The target was the bacterial cell division protein ZapA.

Target sequence: MKHISYSFSDSDIEVILFTLTVFPSLELEETEAQAAINLQCCRSAGEKLIKRRTDIAPNEFRVIYASLHAAQLINQGELETDTETKKKCTGYLFTINKLVSIFDKQMS

Starting nanobody, numbered sequentially along the chain: QVQLVESGGGLVQAGGSLRLSCAASGFTVSSYVMRWYRQAPGKEREWVAAINGNGAFIYYADSVKGRFTISRDNAKNTVYLQMNSLKPEDTAVYYCNVGIPESDSSLEHYWGQGTQVTVSA

Predicted structure:
């Protein structure tokens, strides 16, 4: 089980909360069962982040990481989404890239 | 210019209901996390509820879960807080809030003027 040792700023949390709503809308999962599990994890992760809890579970870190990476791929033109979502992802480009880099180092 | 205007507060008997509204201008409510906070006399402001994304992500403080419902009407650019089974402990000024990232590292919070909710025993 991996832990994130980085302390999220208020701005980091707002960007993560946005990406957690984007990830389920992309429907990348192979099964409806896995999609339901991931959606539940995204909702649980969002709740903990809003409450500033420090007990984020490994599967919740995994969906945070997946969400940030999906947003990074949207910014790179590698994943399609609606125009408004892409515009928001582009507005958060630096923070998304920073956070993905942090997760890459700690979740490899 | 970002503005938030709360309304719908008032005096209500314990067990009663109120619906608060937060009319937003200068941004689109569906684009950001919208939150309700409350502040009772002599206490710090506390978070109550949040709505995020396309409305599929909704969160509540434990003290209000099951009694309060946050929602929004995107066409009116308005967020609501339906408060049921009100208790004297819910007495507070209720504030609407939005956090808008201004740059990669900074977050600007905007608040309304607040609306008073008073629950009598």
């Amino acid at each position: 089980m991996k832990h994130i040792s980085y302390s999220f700023s208020d701005s980091d949390i707002e960007v993560i909360l946005f990406t957690l709503t984007v990830f389920p809308s992309l429907e990348l999962e192979e099964t409806e069962a896995q999609a339901a599990i991931n959606l539940q994890c995204c909702r649980s992760a969002g709740e903990k982040l809003i409450k500033r809890r420090t007990d984020i579970a490994p599967n919740e870190f995994r969906v945070i990481y997946a969400s940030l990476h999906a947003a990074q791929l949207i910014n790179q033109g590698e994943l399609e989404t609606d125009t408004e979502t892409k515009k928001k992802c582009t507005g958060y480009l630096f923070t998304i890239n920073k956070l993905v880099s942090i997760f890459d180092k700690q979740m490899s | 210019q970002v503005q938030l205007v709360e309304s719908g507060g008032g005096l209500v008997q314990a067990g009663g209901s109120l619906r608060l509204s937060c009319a937003a201008s200068g941004f689109t409510v569906s684009s950001y996390v919208m939150r309700w906070y409350r502040q009772a006399p002599g206490k710090e402001r506390e978070w109550v509820a949040a709505i995020n994304g396309n409305g599929a992500f909704i969160y509540y403080a434990d003290s209000v879960k099951g009694r309060f419902t946050i929602s929004r009407d995107n066409a009116k650019n308005t967020v609501y807080l339906q408060m049921n089974s009100l208790k004297p402990e819910d007495t507070a000024v209720y504030y609407c809030n939005v956090g808008i990232p201004e740059s990669d590292s900074s977050l600007e919070h905007y608040w309304g003027q607040g609306t008073q909710v008073t629950v009598s025993a």

All structures and binding outcomes described here were computed by a model, and none was measured.

Round 1 changed binder S to G at position 31, P to F at position 101 and L to K at position 107. These mutations sharply reduced predicted affinity. In the parent sequence, the S31 backbone hydrogen-bonded to target K88, P101 rested on target Y92, and L107 lay against target D10, S11 and E14. The variant had no reliable pose, and no single mutation could be blamed.

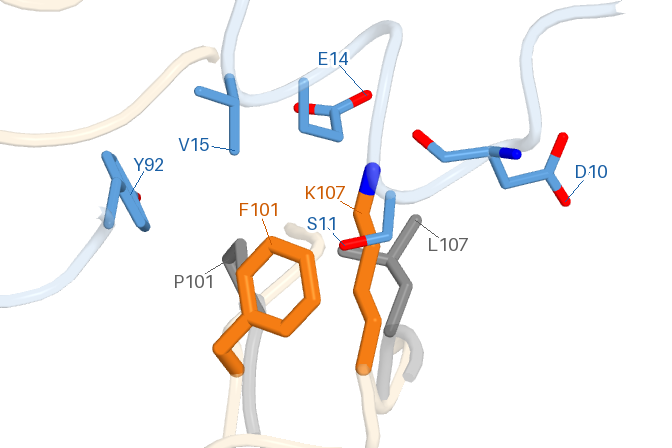
Binder L107K and P101F near target D10, S11, E14 and Y92, with old side chains gray, new ones orange and target residues blue. Here and below, any dashes link polar atoms that lie close in one sampled model; the description keeps to bonds found in a majority of the models.

Round 2 changed binder A to S at position 56; predicted affinity fell far below that of the parent sequence. The A56 backbone had hydrogen-bonded to target R43. Serine could make the same bond, so this contact did not explain why the variant lacked a dependable pose.

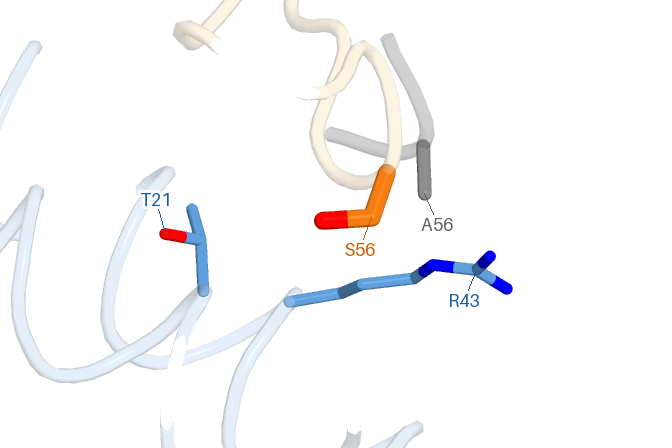
Binder A56S, overlaid on the parent pose, near target T21 and R43.

In round 3, with F to Y at position 57, the binder's modelled hold was much weaker. F57 had nestled among target T21, L39, C42 and R43, whereas the variant could not be placed reliably. The added hydroxyl may have been hard to accommodate in this version of CDR2.

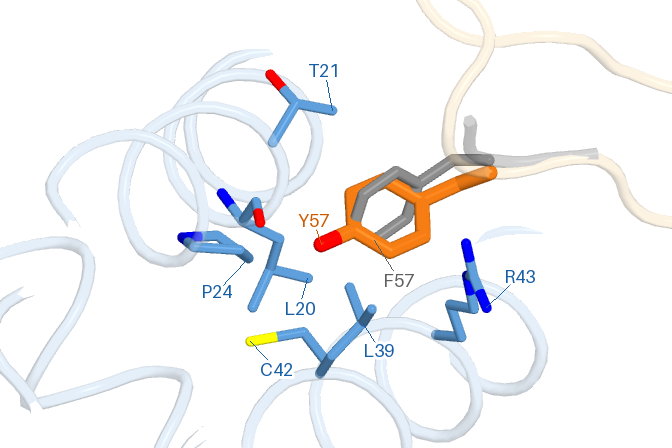
Binder F57Y, overlaid on the parent pose, near target T21, L39, C42 and R43.

In round 4, the binder carrying P to L at position 101 was computed to bind more favorably than the parent sequence. L101 kept proline's contact with target Y92 and also reached target S11, suggesting that the longer nonpolar side chain filled more space between them. The mutation was carried forward.

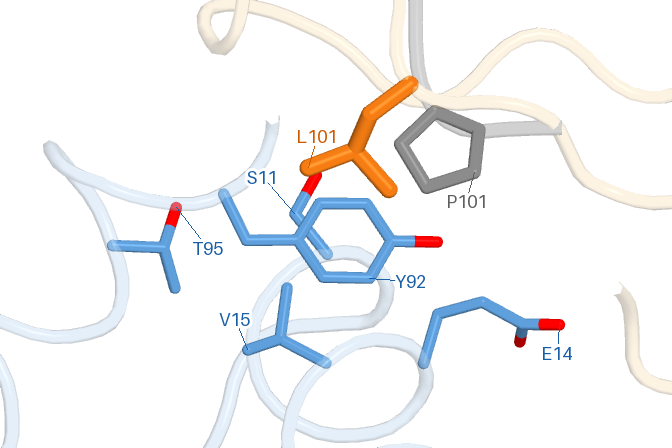
Binder P101L near target S11, V15 and Y92.

Round 5 changed binder N to L at position 52, A to L at position 56, G to L at position 99 and L to R at position 101. The set reduced predicted affinity. L52 traded a hydrogen bond to the target L17 backbone for packing, the L56 backbone bonded to target R43, and L99 pressed against target E14. R101 hydrogen-bonded to target S11 and T95. Elsewhere, binder S31 and L107 lost their packing against target K88 and E14, respectively. Those losses, or the cost of burying arginine's charge, may have outweighed the gains.

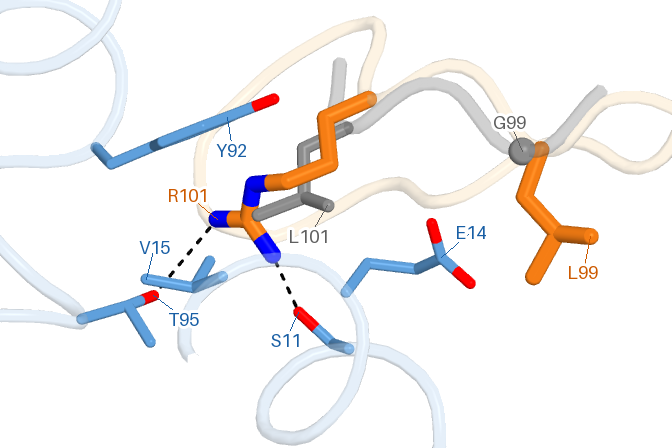
Binder L101R and G99L near target S11, E14, Y92 and T95.

Round 6 changed binder A to V at position 50; predicted affinity dropped steeply. A50 had only grazed target I50, and the variant had no clear binding mode. The site probably lacked room for a branched side chain.

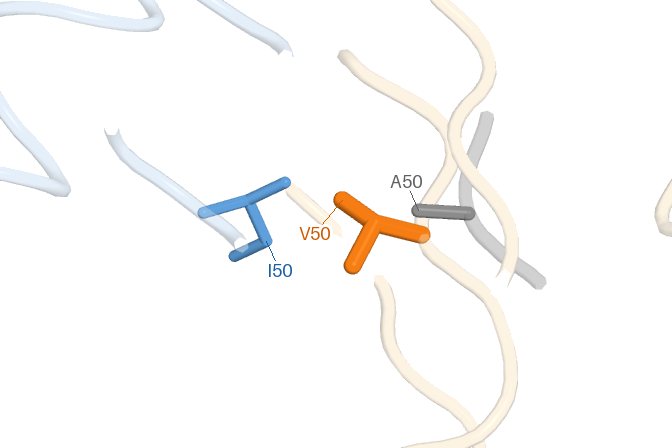
Binder A50V beside target I50.

In round 7, with N to L at position 52, N to G at position 54 and F to Y at position 57, the binder's modelled hold was stronger. L52 exchanged the hydrogen bond to target L17 for nonpolar packing and stayed against target T21. Position 54 made no lasting contact in either form. Y57 kept phenylalanine's contacts, added packing against target L20 and hydrogen-bonded to its backbone. Since tyrosine alone had fared badly, the neighboring mutations may have helped it fit. All three entered the parent sequence.

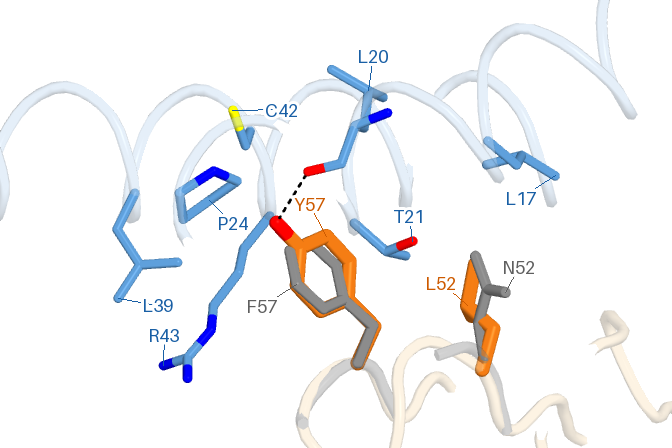
Binder F57Y and N52L near target L17, L20, T21 and R43.

In round 8, the binder carrying S to I at position 105 was computed to bind less favorably than the parent sequence. S105 had brushed target S11, F94 and T95. I105 packed against target F94 and made a backbone hydrogen bond to target S11, while binder D104 also gained contacts. These gains did not explain the decline.

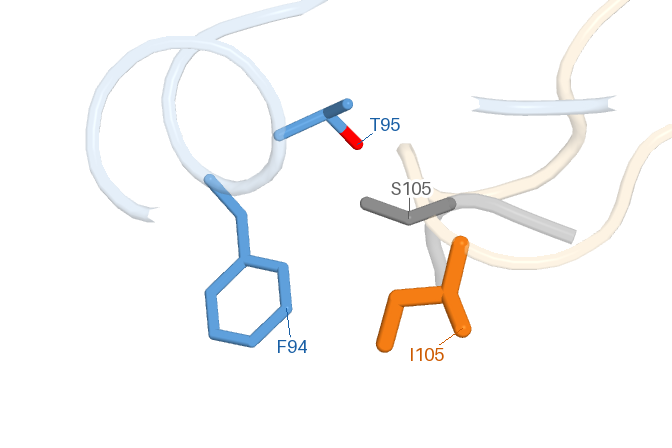
Binder S105I near target F94 and T95.

Round 9 changed binder A to I at position 50, Y to S at position 57, S to R at position 106 and L to V at position 107. Together they greatly reduced predicted affinity and left the pose uncertain. S106 had made no stable contact, but shortening Y57 and L107 plausibly removed packing around target T21 and E14. Isoleucine, like valine earlier, may have crowded target I50.

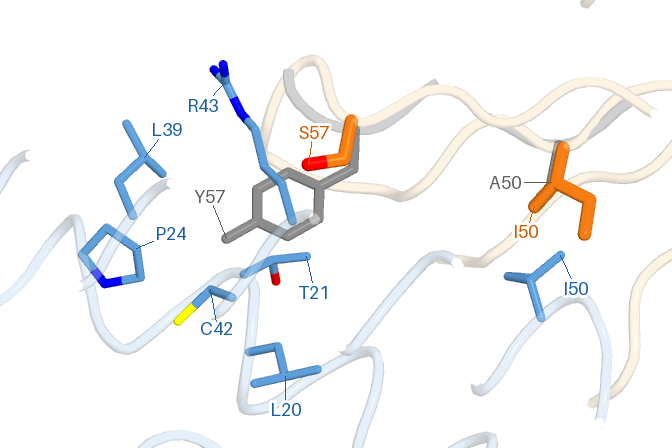
Binder Y57S and A50I, overlaid on the parent pose, near target L20, T21, R43 and I50.

Round 10 changed binder V to T at position 33, G to D at position 55, A to G at position 56 and G to A at position 99; predicted affinity increased. D55 gained contact with target T21, and the A99 methyl firmed up a marginal contact with target E14. In exchange, T33 only skimmed target E14 and L17, G56 lost a light touch on target R43, and binder Y57 released target L20 and T21. The new packing may have compensated, although no mutation was isolated. All four were retained.

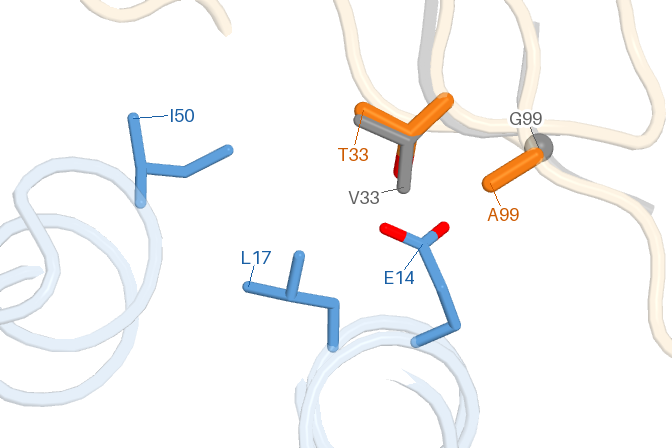
Binder V33T and G99A near target E14, L17 and I50.

In round 11, with L to Y at position 52, Y to W at position 57, A to K at position 99 and L to N at position 107, the binder's modelled hold was far weaker. No credible pose emerged. The larger side chains at 52, 57 and 99 may have overfilled their sites at target L17, R43 and E14, while asparagine offered less packing surface than L107.

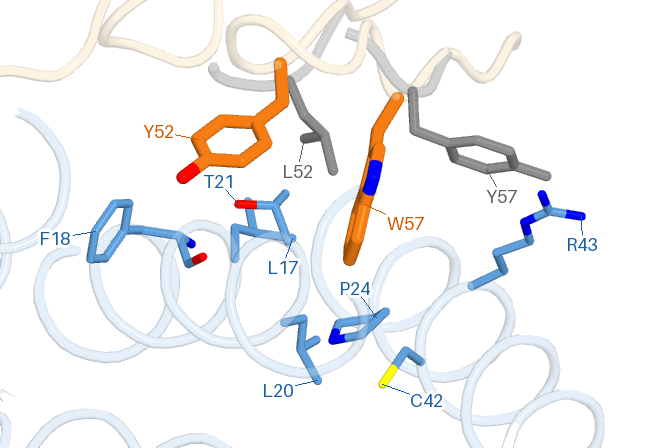
Binder L52Y and Y57W, overlaid on the parent pose, near target L17, T21 and R43.

In round 12, the binder carrying T to S at position 33, R to K at position 35, Y to E at position 57 and L to F at position 107 was computed to bind much less favorably. Its placement was unresolved. R35 had formed a salt bridge with target E14, which the shorter lysine might not reproduce. Removing the ring beside target R43, or adding one beside target S11, could also have contributed.

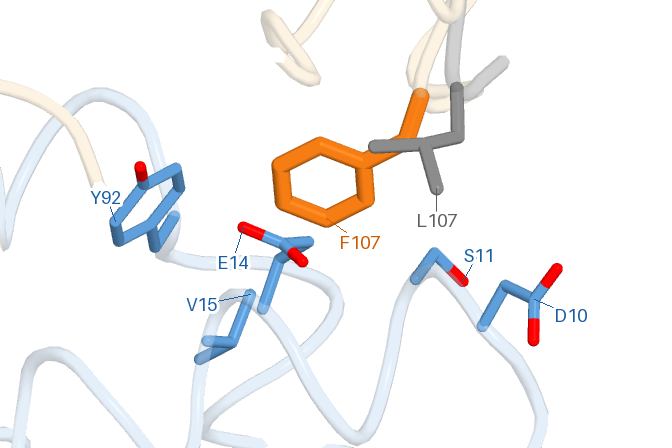
Binder L107F, overlaid on the parent pose, near target D10, S11 and E14.

Round 13 changed binder S to N at position 31, D to H at position 55, Y to L at position 59 and A to F at position 99. The combination severely reduced predicted affinity, leaving no trustworthy pose. Y59 had lain along target R43, G46, E47 and I50 and hydrogen-bonded to the R43 backbone, a bond leucine's side chain cannot make. F99 may also have been too bulky beside target E14.

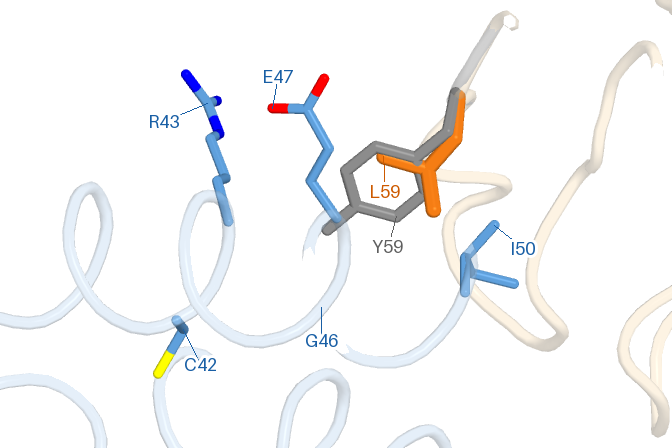
Binder Y59L, overlaid on the parent pose, near target R43, G46, E47 and I50.

Round 14 changed binder L to Y at position 107; predicted affinity decreased greatly relative to the parent sequence. Y107 still met target D10 and S11 but lost leucine's contact with target E14. The flat ring apparently matched this helical surface less well.

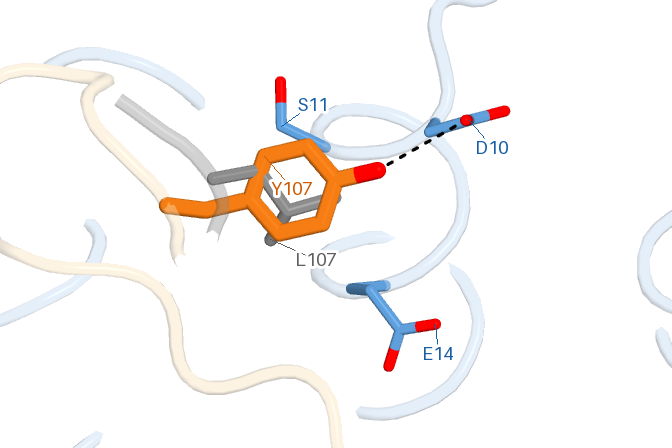
Binder L107Y near target D10, S11 and E14.

In round 15, with L to I at position 52, Y to N at position 59 and S to R at position 105, the binder's modelled hold was much weaker. The pose was indeterminate. Losing the broad contact of Y59 along target R43 to I50 was a plausible cause. Altered branching against target L17, or a long charged residue where S105 had grazed target F94, could not be excluded.

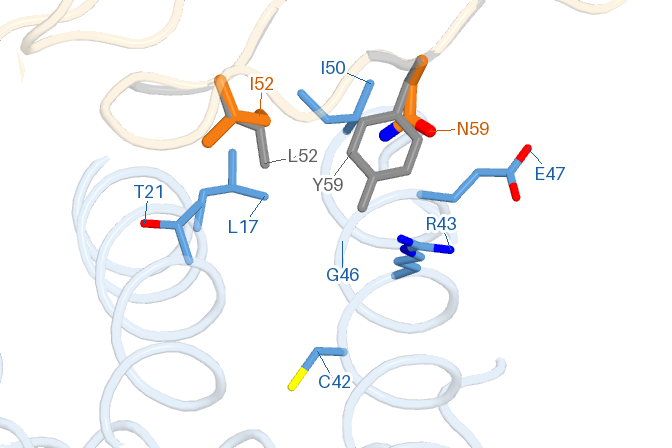
Binder Y59N and L52I, overlaid on the parent pose, near target L17, T21, R43 and E47.

In round 16, the binder carrying Y to R at position 32, T to R at position 33 and L to K at position 52 was computed to bind far less favorably. It adopted no convincing pose. Y32 had lightly touched target K88, which could repel arginine, and T33 and L52 had bordered target L17, probably a poor neighbor for charged groups.

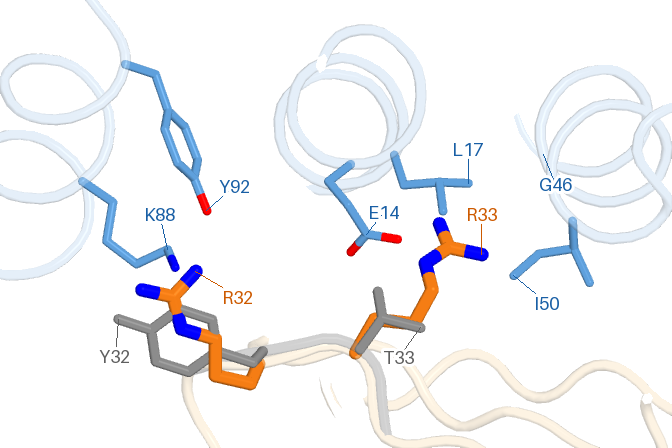
Binder Y32R and T33R, overlaid on the parent pose, near target E14, L17, K88 and Y92.

Round 17 changed binder L to N at position 52, G to N at position 54, D to G at position 55 and Y to F at position 57. These reversions strongly reduced predicted affinity. N52 regained its hydrogen bond to the target L17 backbone, and F57 its original packing. However, the pose shifted, position 55 left target T21, and binder Y59 stopped packing against target R43. The best residue at each CDR2 position seemed to depend on its neighbors.

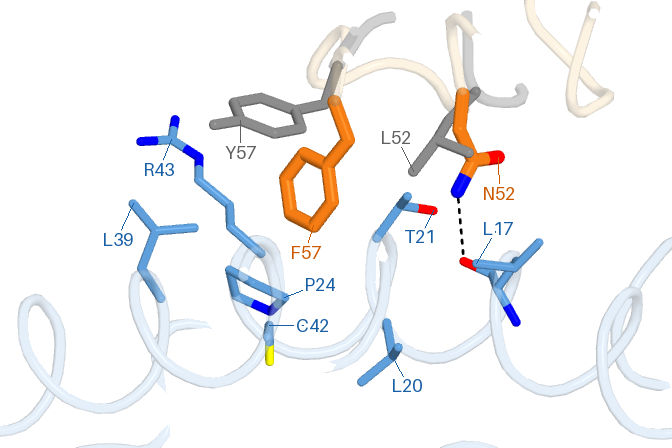
Binder Y57F and L52N near target L17, T21, L39 and R43.

The best design came from round 10 and included the mutations of rounds 4 and 7. It had a confidently modelled interface and was predicted to bind far better than the starting nanobody.

Final sequence: QVQLVESGGGLVQAGGSLRLSCAASGFTVSSYTMRWYRQAPGKEREWVAAILGGDGYIYYADSVKGRFTISRDNAKNTVYLQMNSLKPEDTAVYYCNVAILESDSSLEHYWGQGTQVTVSA

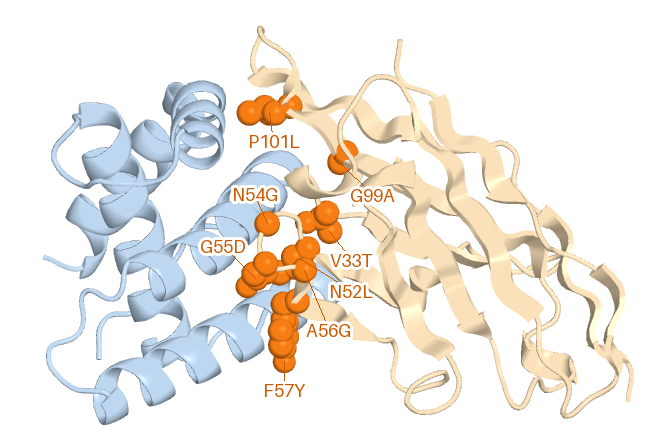
The final complex, with the target pale blue, the binder pale orange and side chains that differ from the start as orange spheres.

Overall, the predictions favored moderately sized aliphatic binder residues against the ZapA helices: L52 on target L17 and T21, L101 on target Y92, and L107 on target D10, S11 and E14. Binder Y59 supplied a ring and a hydrogen bond along target R43 to I50, flanked by binder W47 and Y57, although Y57 was favored only alongside other CDR2 mutations. Binder R35, D62 and K65 formed salt bridges with target E14, K51 and E47, respectively. Binder D55 touched target T21, and the binder S31 backbone bonded to target K88.

The predictions also favored keeping binder positions 50 and 99 small, with alanine at both, though the evidence at 99 came only from combined mutations. They disfavored branching at 50, serine at 56, isoleucine at 105 and an aromatic ring at 107. Less certainly, they argued against replacing binder Y59 or placing new positive charges near target L17 and K88.